# Nanobody variants against bacterial large ribosomal subunit protein bL21

Target sequence: MTDKEKVKDAYAVVLTGGKQYMVKENDTVEVELLGAEAGEKIELDSVLALSDGKNLQVGNPVIKDAKVSCTVVDNIKGKKVINFKKKRRKGYKRKMGHRQNLTVLQVNSIK

Starting nanobody, numbered sequentially along the chain: EVQLVESGGRLVRTGGSLRLSCAASGFTSSILLMGWFRQAPGKEREVVAAIFWKFDKTWHADSVKGRFTISRDNAKNTVYLQMNSLKPEDTAVYYCAAHTYDPSSGKLYAYWGQGTQVTVSS

Folding the sequences together gives this model.
């Protein structure tokens, strides 16, 4: 009897929005905003490295035919920085309200 | 000009150990990844280990897991491959590679060293 290890333990390193992400099949990942709607299927095509579970392929510098298929789960604004206190316990003088616009992706497949 | 210089390849006996070095110089861009590849005679080039520079994370091929370790020098753009429990199947030319990203141009670059021969004898 042979128990097989999971062969589809694939991952990719992608560049999107000027930032790198290491993603695996079935991951949920937050990336720079992509301008896509929830439920939409998209492909990330700036793939720097790609693993199929046994081997790693490294691009030169991009793997030309590699794509990471994703479904957009949501578009979110980043957390506001609300938990602030001045040096004294004098109340809530300062609100830090920077929000980072993000797209939440479900990684469907890496090929 | 960007250069990757491998060193440390030589003839060793089965069961022996060897440490490869790859010194990177001339970079004006951010390093994204550095890695070690090998190519045995009559075979395709395969990745052996990689370090994703900004994540400070490593990857090793299953065929070398537990025997080879990629690492880097904190103060230098240098990566190492510590090779233990060497087998004749590890005989190959070993190459260093690097990916860089230039945010001012938005371009990605890949660089390769010239290779260093590792030969493992019975």
């Amino acid at each position: 009897m042979t128990d097989k290890e999971k062969v589809k333990d694939a991952y990719a390193v992608v560049l999107t929005g000027g930032k790198q992400y290491m993603v695996k099949e079935n991951d949920t990942v937050e990336v720079e905003l992509l301008g896509a709607e929830a439920g939409e299927k998209i492909e990330l095509d700036s793939v720097l490295a790609l693993s199929d579970g046994k081997n790693l392929q490294v691009g030169n510098p991009v793997i030309k035919d590699a794509k990471v298929s994703c479904t957009v789960v949501d578009n979110i604004k980043g957390k506001k920085v609300i938990n602030f206190k001045k040096k004294r316990r004098k109340g809530y003088k300062r609100k830090m309200g920077h929000r980072q616009n993000l797209t939440v992706l479900q990684v469907n497949s890496i090929k | 000009e960007v250069q990757l210089v491998e060193s440390g390849g030589r003839l060793v006996r089965t069961g022996g150990s060897l440490r490869l070095s790859c010194a990177a110089s001339g970079f004006t861009s951010s390093i994204l990844l550095m890695g070690w590849f090998r190519q045995a005679p009559g075979k395709e080039r395969e990745v052996v280990a990689a370090i994703f520079w900004k994540f400070d994370k490593t990857w090793h091929a299953d065929s070398v897991k537990g025997r080879f370790t990629i690492s880097r020098d904190n103060a230098k753009n240098t990566v190492y491959l510590q090779m233990n429990s060497l087998k004749p199947e590890d005989t190959a030319v070993y190459y260093c590679a690097a990916h860089t990203y230039d945010p001012s141009s938005g371009k990605l670059y890949a660089y390769w060293g010239q290779g260093t021969q590792v030969t493992v004898s019975s």

Every structure and binding effect here is computed, not measured.

## CDR3 and CDR1 contacts

The first mutant combines His99Leu, Leu108Gly and Ala110Asp in the binder's CDR3, and its predicted binding is far weaker than that of the starting design. All three original residues lie against target Pro61. Binder His99 also hydrogen-bonds to the backbone of target Gly59, and binder Leu108 touches target Leu15 and Leu48. The mutant cannot be placed reliably on the target, so its contacts are unknown. Losing a hydrogen bond and nonpolar surface while adding a charge is a plausible cause.

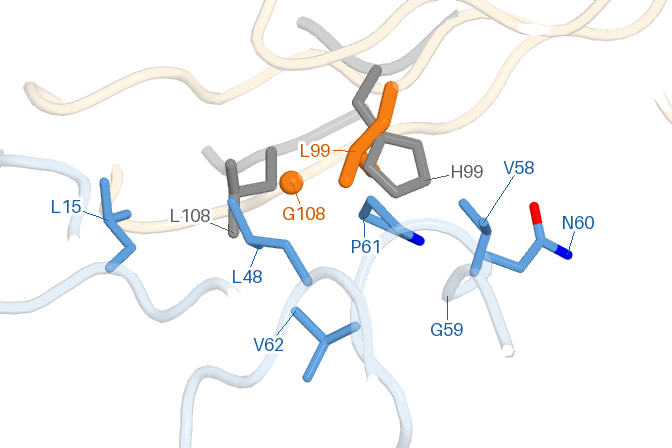
His99Leu and Leu108Gly are overlaid on the starting pose near target Leu15, Leu48, Gly59 and Pro61, with old side chains gray, new ones orange and target residues blue. Dashes in these pictures mark polar contacts in a single prediction; the text follows the consensus of the predictions, so the two can differ.

Ala110His, again made on the starting design, leaves predicted binding about the same. The histidine keeps alanine's contacts with target Asn60 and Pro61 and adds hydrogen bonds to target Asn60 and the Gly59 backbone. These bonds may only repay the cost of taking polar groups out of water.

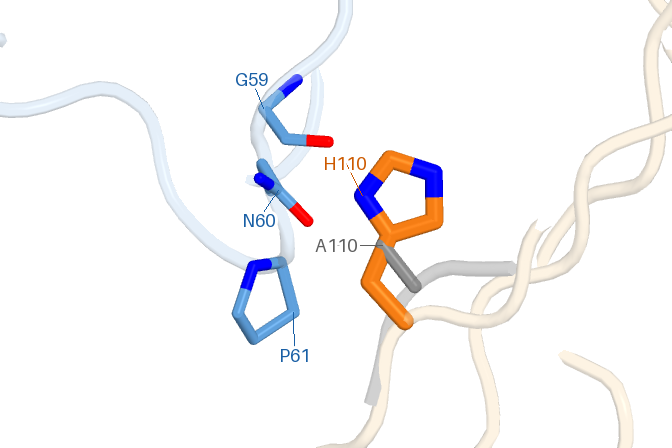
Ala110His is shown beside target Gly59, Asn60 and Pro61.

In CDR1, Leu32Tyr has no appreciable effect on predicted binding. Leucine rests against target Gln20, and the larger ring also reaches target Leu48. The extra contact brings no evident benefit, and the starting design is retained.

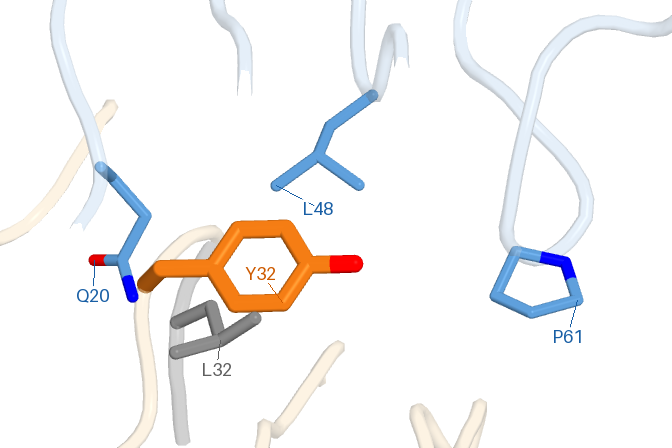
Leu32Tyr is shown with target Gln20, Leu48 and Pro61.

## The CDR2 edge and the nonpolar side of CDR3

The CDR2 swap Lys57Phe is predicted to improve binding. Lysine has no lasting contact with the target, whereas phenylalanine lies against target Tyr11 and Met22, both on strands. An aromatic ring suits these aromatic and sulfur-containing side chains, and covering them probably explains the gain. Elsewhere, binder Phe52 gives up target Met22, and binder Asp62 forms a salt bridge with target Lys54. This mutant becomes the best design so far.

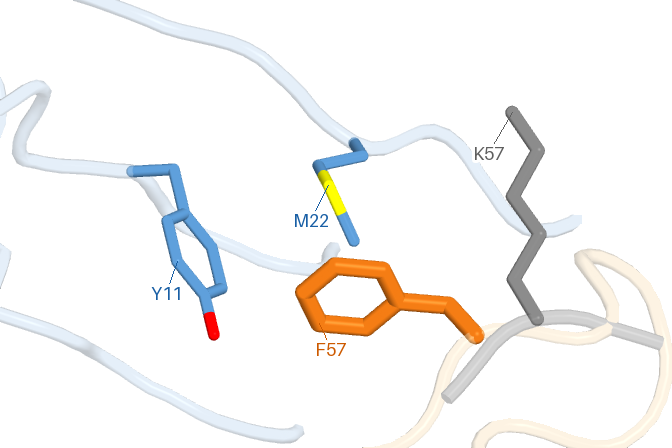
Lys57Phe is shown next to target Tyr11 and Met22.

With Leu108Val added in CDR3, predicted binding is essentially unchanged. The shorter valine still meets target Leu48 and Pro61 but no longer reaches target Leu15, suggesting that this particular contact is dispensable. Leucine stays.

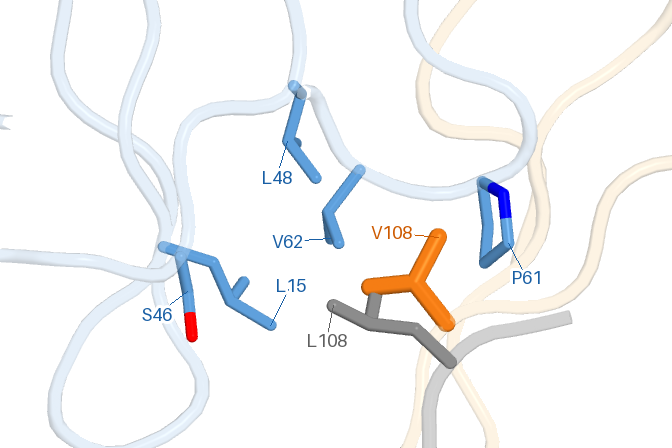
Leu108Val is shown among target Leu15, Leu48 and Pro61.

Tyr101Trp, also in CDR3, is predicted to be neutral and is not adopted. Both rings sit against target Leu15 and Gly18, so the larger one finds no new partner. Binder Lys54 and His99 pick up contacts with target Gln20 and Leu48, respectively, while the salt bridge from binder Asp62 disappears.

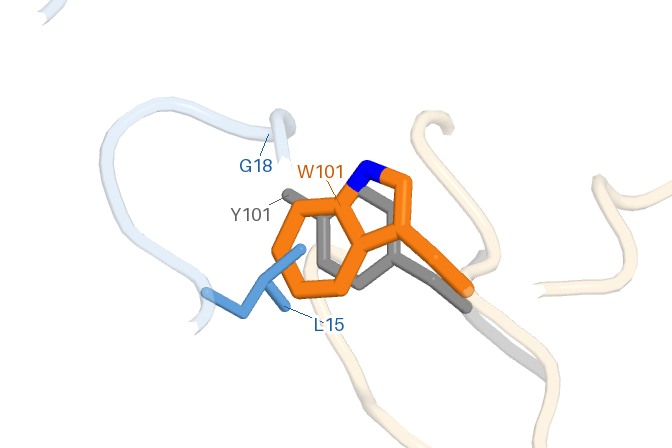
Tyr101Trp is shown with target Leu15 and Gly18.

## The target's strands and the Gly59–Pro61 loop

Together, the CDR2 swaps Phe52Tyr, Phe55Leu and Phe57Trp are predicted to impair binding. Binder Tyr52 keeps target Val13 and Ala49 but loses Leu56. Binder Leu55 retains only target Gln20, where phenylalanine also covers Val13, Tyr21 and Met22. Tryptophan preserves the partners of position 57. The binder also shifts and loses its links to target Lys54. Poorer coverage of the strands may be responsible, though no single swap can be blamed.

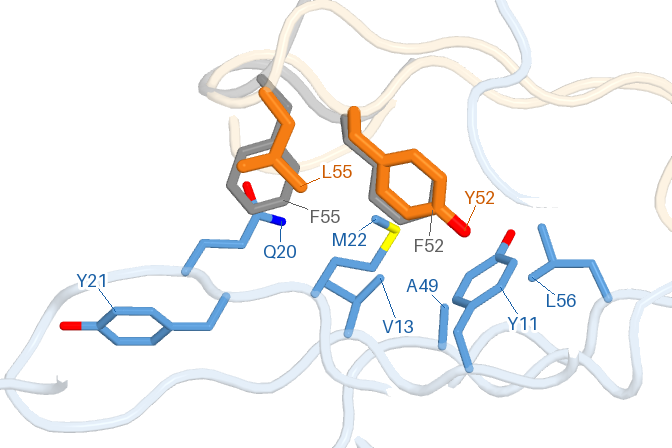
Phe55Leu and Phe52Tyr are shown with target Val13, Gln20, Met22, Ala49 and Leu56.

Phe55Ile alone makes predicted binding far stronger. Isoleucine stays against target Gln20 and Met22 while giving up Val13 and Tyr21, and the backbones of binder residues 54 and 55 now hydrogen-bond to target Gln20. Some contacts elsewhere lapse, including that of binder Leu32 with target Gln20. The compact, β-branched side chain may let the loop settle better against the strand, which would make fit more important than size. The swap joins Lys57Phe in the best design so far.

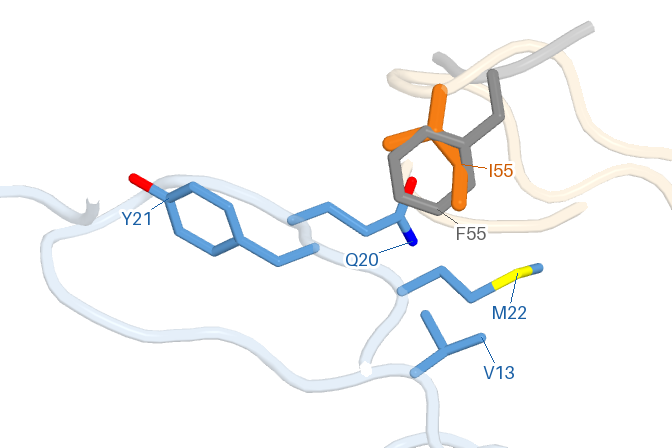
Phe55Ile is shown beside target Val13, Gln20, Tyr21 and Met22.

The next mutant carries Lys54Gly in CDR2 with His99Asn and Lys107Arg in CDR3, and its predicted binding is stronger. Asparagine keeps histidine's hydrogen bond to the target Gly59 backbone and adds one to the target Pro61 backbone, a role that suits a short amide. Glycine only grazes target Gln20, and the backbone bonds from binder residues 54 and 55 are lost, so they appear not to be essential. Neither residue at 107 engages the target steadily. The new bond may contribute, but the swaps are not separated, and all three are carried forward.

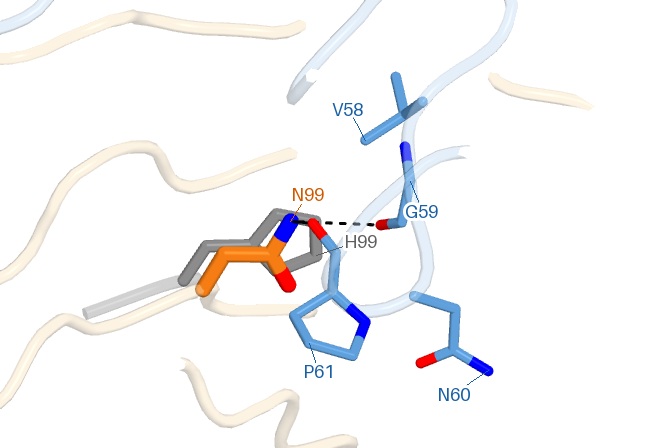
His99Asn is shown with target Val58, Gly59, Asn60 and Pro61.

Predicted binding is weaker when Phe57Leu and Thr58Ile in CDR2 are combined with Ala110Gly in CDR3. Leucine still touches target Tyr11 and Met22, and isoleucine reaches target Glu5 where threonine has no regular partner. Glycine, however, only brushes target Asn60 and Pro61, and binder Trp112 loses a hydrogen bond to target Asn60. The missing ring at 57, the missing methyl group at 110, or both could account for the decline.

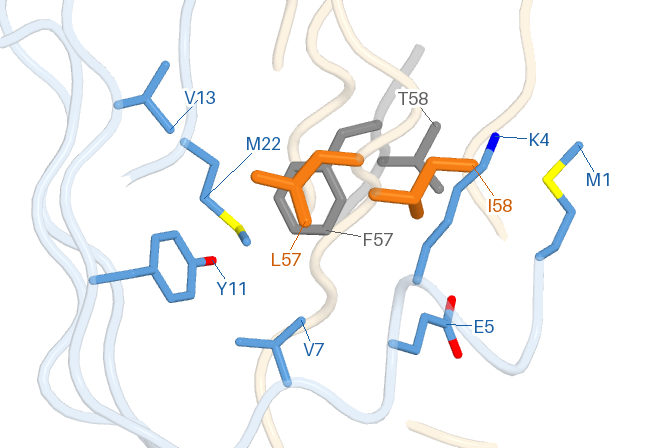
Phe57Leu and Thr58Ile are shown near target Glu5, Tyr11 and Met22.

Ile55Ser and Asp56Tyr in CDR2, with Tyr109Met in CDR3, are predicted to impair binding severely. In the best design so far, binder Ile55 spans target Val13, Gln20, Tyr21 and Met22, but the small, polar serine holds none of them. Binder position 56 remains without a stable partner, and position 109 still only skims target Pro61. The loss of nonpolar packing at 55 is the likeliest cause, although it is not tested alone.

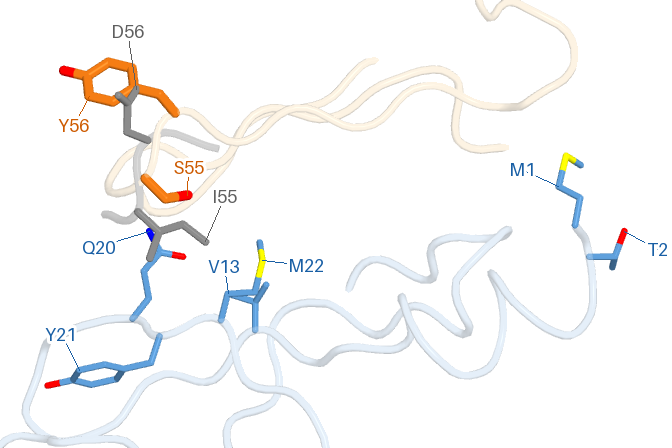
Ile55Ser and Asp56Tyr are shown with target Val13, Gln20, Tyr21 and Met22.

The single CDR2 swap Phe52Leu gives weaker predicted binding. Phenylalanine bridges target Val13, Ala49 and Leu56, while leucine reaches only Val13. Binder Ile55 also loses its own contact with target Val13. Nonpolar character alone seems insufficient for a patch that a broad ring can span.

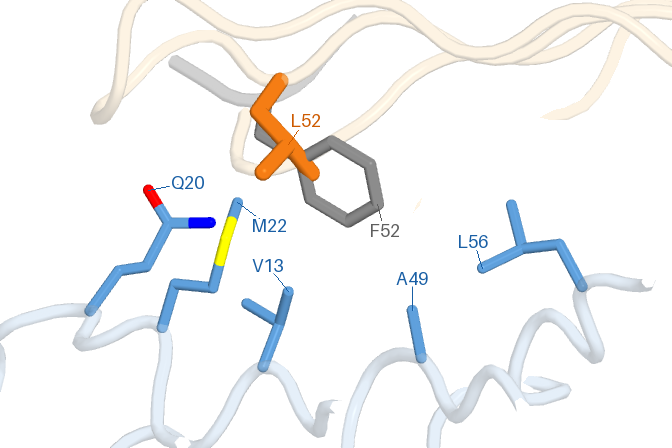
Phe52Leu is shown among target Val13, Ala49 and Leu56.

For Leu33Ile in CDR1 plus Asn99Tyr and Tyr101Leu in CDR3, predicted binding is far weaker. Binder residue 33 trades target Val58 for Leu48. Tyrosine at 99 touches more of the target, including Val58, and keeps the backbone bond to target Gly59, but loses the one to Pro61. Leucine at 101 still meets target Leu15 and Gly18. A bulky ring may fit the loop less well than an amide, but these modest contact changes do not fully explain so large a drop.

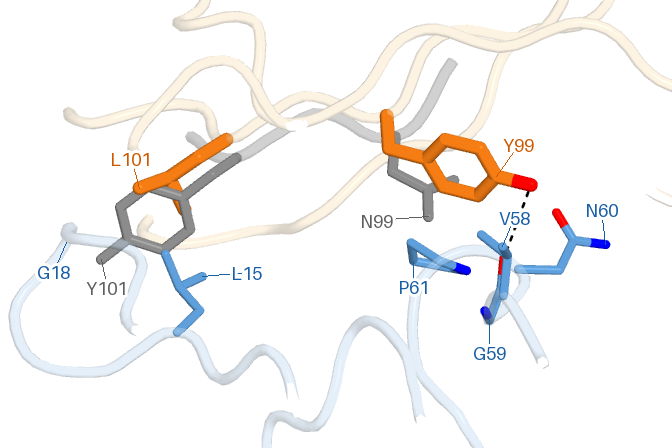
Asn99Tyr and Tyr101Leu are shown with target Leu15, Gly18, Gly59 and Pro61.

## The flank and center of CDR2

On its own, Thr58Ile leaves predicted binding level with the best design so far. Neither threonine nor isoleucine makes a persistent contact, and the earlier contact with target Glu5 does not recur. This points to Phe57Leu, Ala110Gly or the combination as the source of that triple mutant's loss.

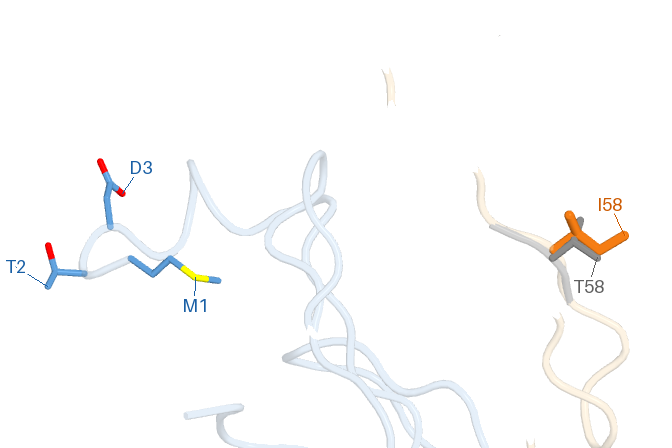
Thr58Ile is shown near target Met1, Thr2 and Asp3.

Thr58Ala makes little difference to predicted binding. Alanine likewise finds no stable partner, so this position seems to tolerate both larger and smaller side chains because it does little at the interface. Threonine is kept.

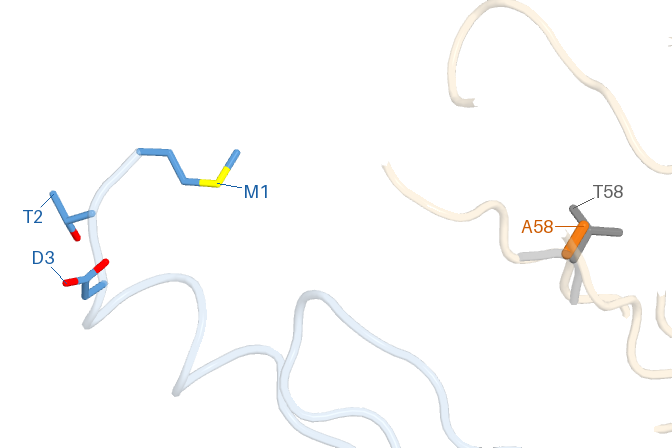
Thr58Ala is shown near target Met1, Thr2 and Asp3.

Phe52His is predicted to impair binding greatly. Like leucine, histidine holds target Val13 but loses Ala49 and Leu56, and here binder Ile55 also parts from target Met22. The penalty is larger than for leucine, plausibly because histidine is polar as well as too small for this hydrophobic patch.

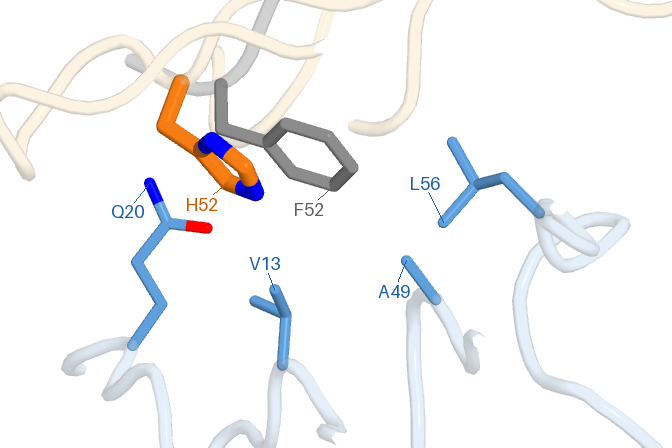
Phe52His is shown with target Val13, Gln20, Ala49 and Leu56.

## CDR1 and its CDR3 neighbors

Predicted binding holds steady with Ser29Asp in CDR1. Neither side chain has a sustained target contact, so the added charge appears to have nothing to act on. The swap is not kept.

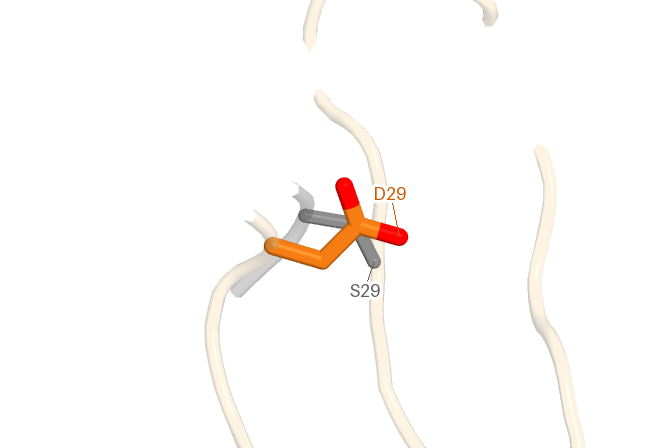
Ser29Asp is shown with no target residue close enough to draw.

Combining Leu32Trp in CDR1 with Tyr101Leu and Ala110Trp in CDR3 makes predicted binding far weaker. Binder Trp32 gains target Gly18 and Lys19 but loses Leu48, while binder Trp110 extends to target Val58 and Gly59 and bonds to the latter's backbone. Meanwhile, binder residue 101 leaves target Leu15 and Gly18, binder Leu33 and Phe37 lose target Val58, and binder Asn99 loses its bond to target Gly59. The large rings seem to displace their neighbors, although the individual effects are unresolved.

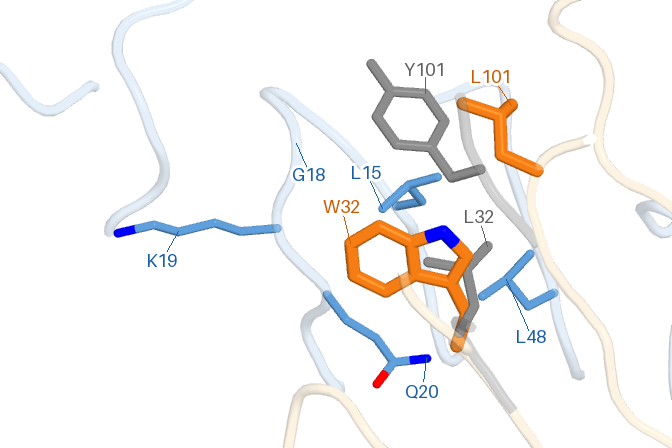
Leu32Trp and Tyr101Leu are shown with target Leu15, Gly18, Lys19, Gln20 and Leu48.

## The whole interface

The best design overall carries Lys54Gly, Phe55Ile, Lys57Phe, His99Asn and Lys107Arg, and its predicted binding is far stronger than that of the starting nanobody. Its interface is modelled with confidence.

Final sequence: EVQLVESGGRLVRTGGSLRLSCAASGFTSSILLMGWFRQAPGKEREVVAAIFWGIDFTWHADSVKGRFTISRDNAKNTVYLQMNSLKPEDTAVYYCAANTYDPSSGRLYAYWGQGTQVTVSS

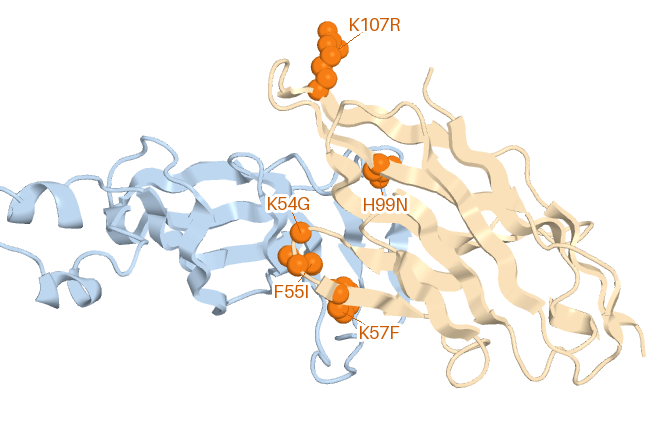
The final complex is shown with the target pale blue, the binder pale orange and the side chains that differ from the start as orange spheres.

The predictions favor a binder whose CDR2 covers the target's strands with well-fitted nonpolar side chains. They prefer phenylalanine at 52 across target Val13, Ala49 and Leu56, isoleucine at 55 against target Val13 and Gln20 to Met22, and phenylalanine at 57 on target Tyr11 and Met22. Single swaps support each of these choices.

At the target's Gly59–Pro61 loop, the favored design has a compact hydrogen-bonding residue at binder position 99, though the evidence for asparagine comes only from combined swaps. Binder position 101 accepts tyrosine or tryptophan, 108 leucine or valine, and 110 alanine or histidine. Binder Leu32, Leu33, Phe37 and Trp59 add packing, and binder Asp62 and Trp112 add polar links to target Lys54 and Asn60.

The predictions argue against smaller or polar side chains at binder position 52. Less directly, they discourage a small polar residue at 55, stripping side chains from CDR3 near target Pro61, and crowding in several large rings at once. Swaps at binder positions 29 and 58 offer no predicted gain, and extra contacts elsewhere do not by themselves make predicted binding stronger.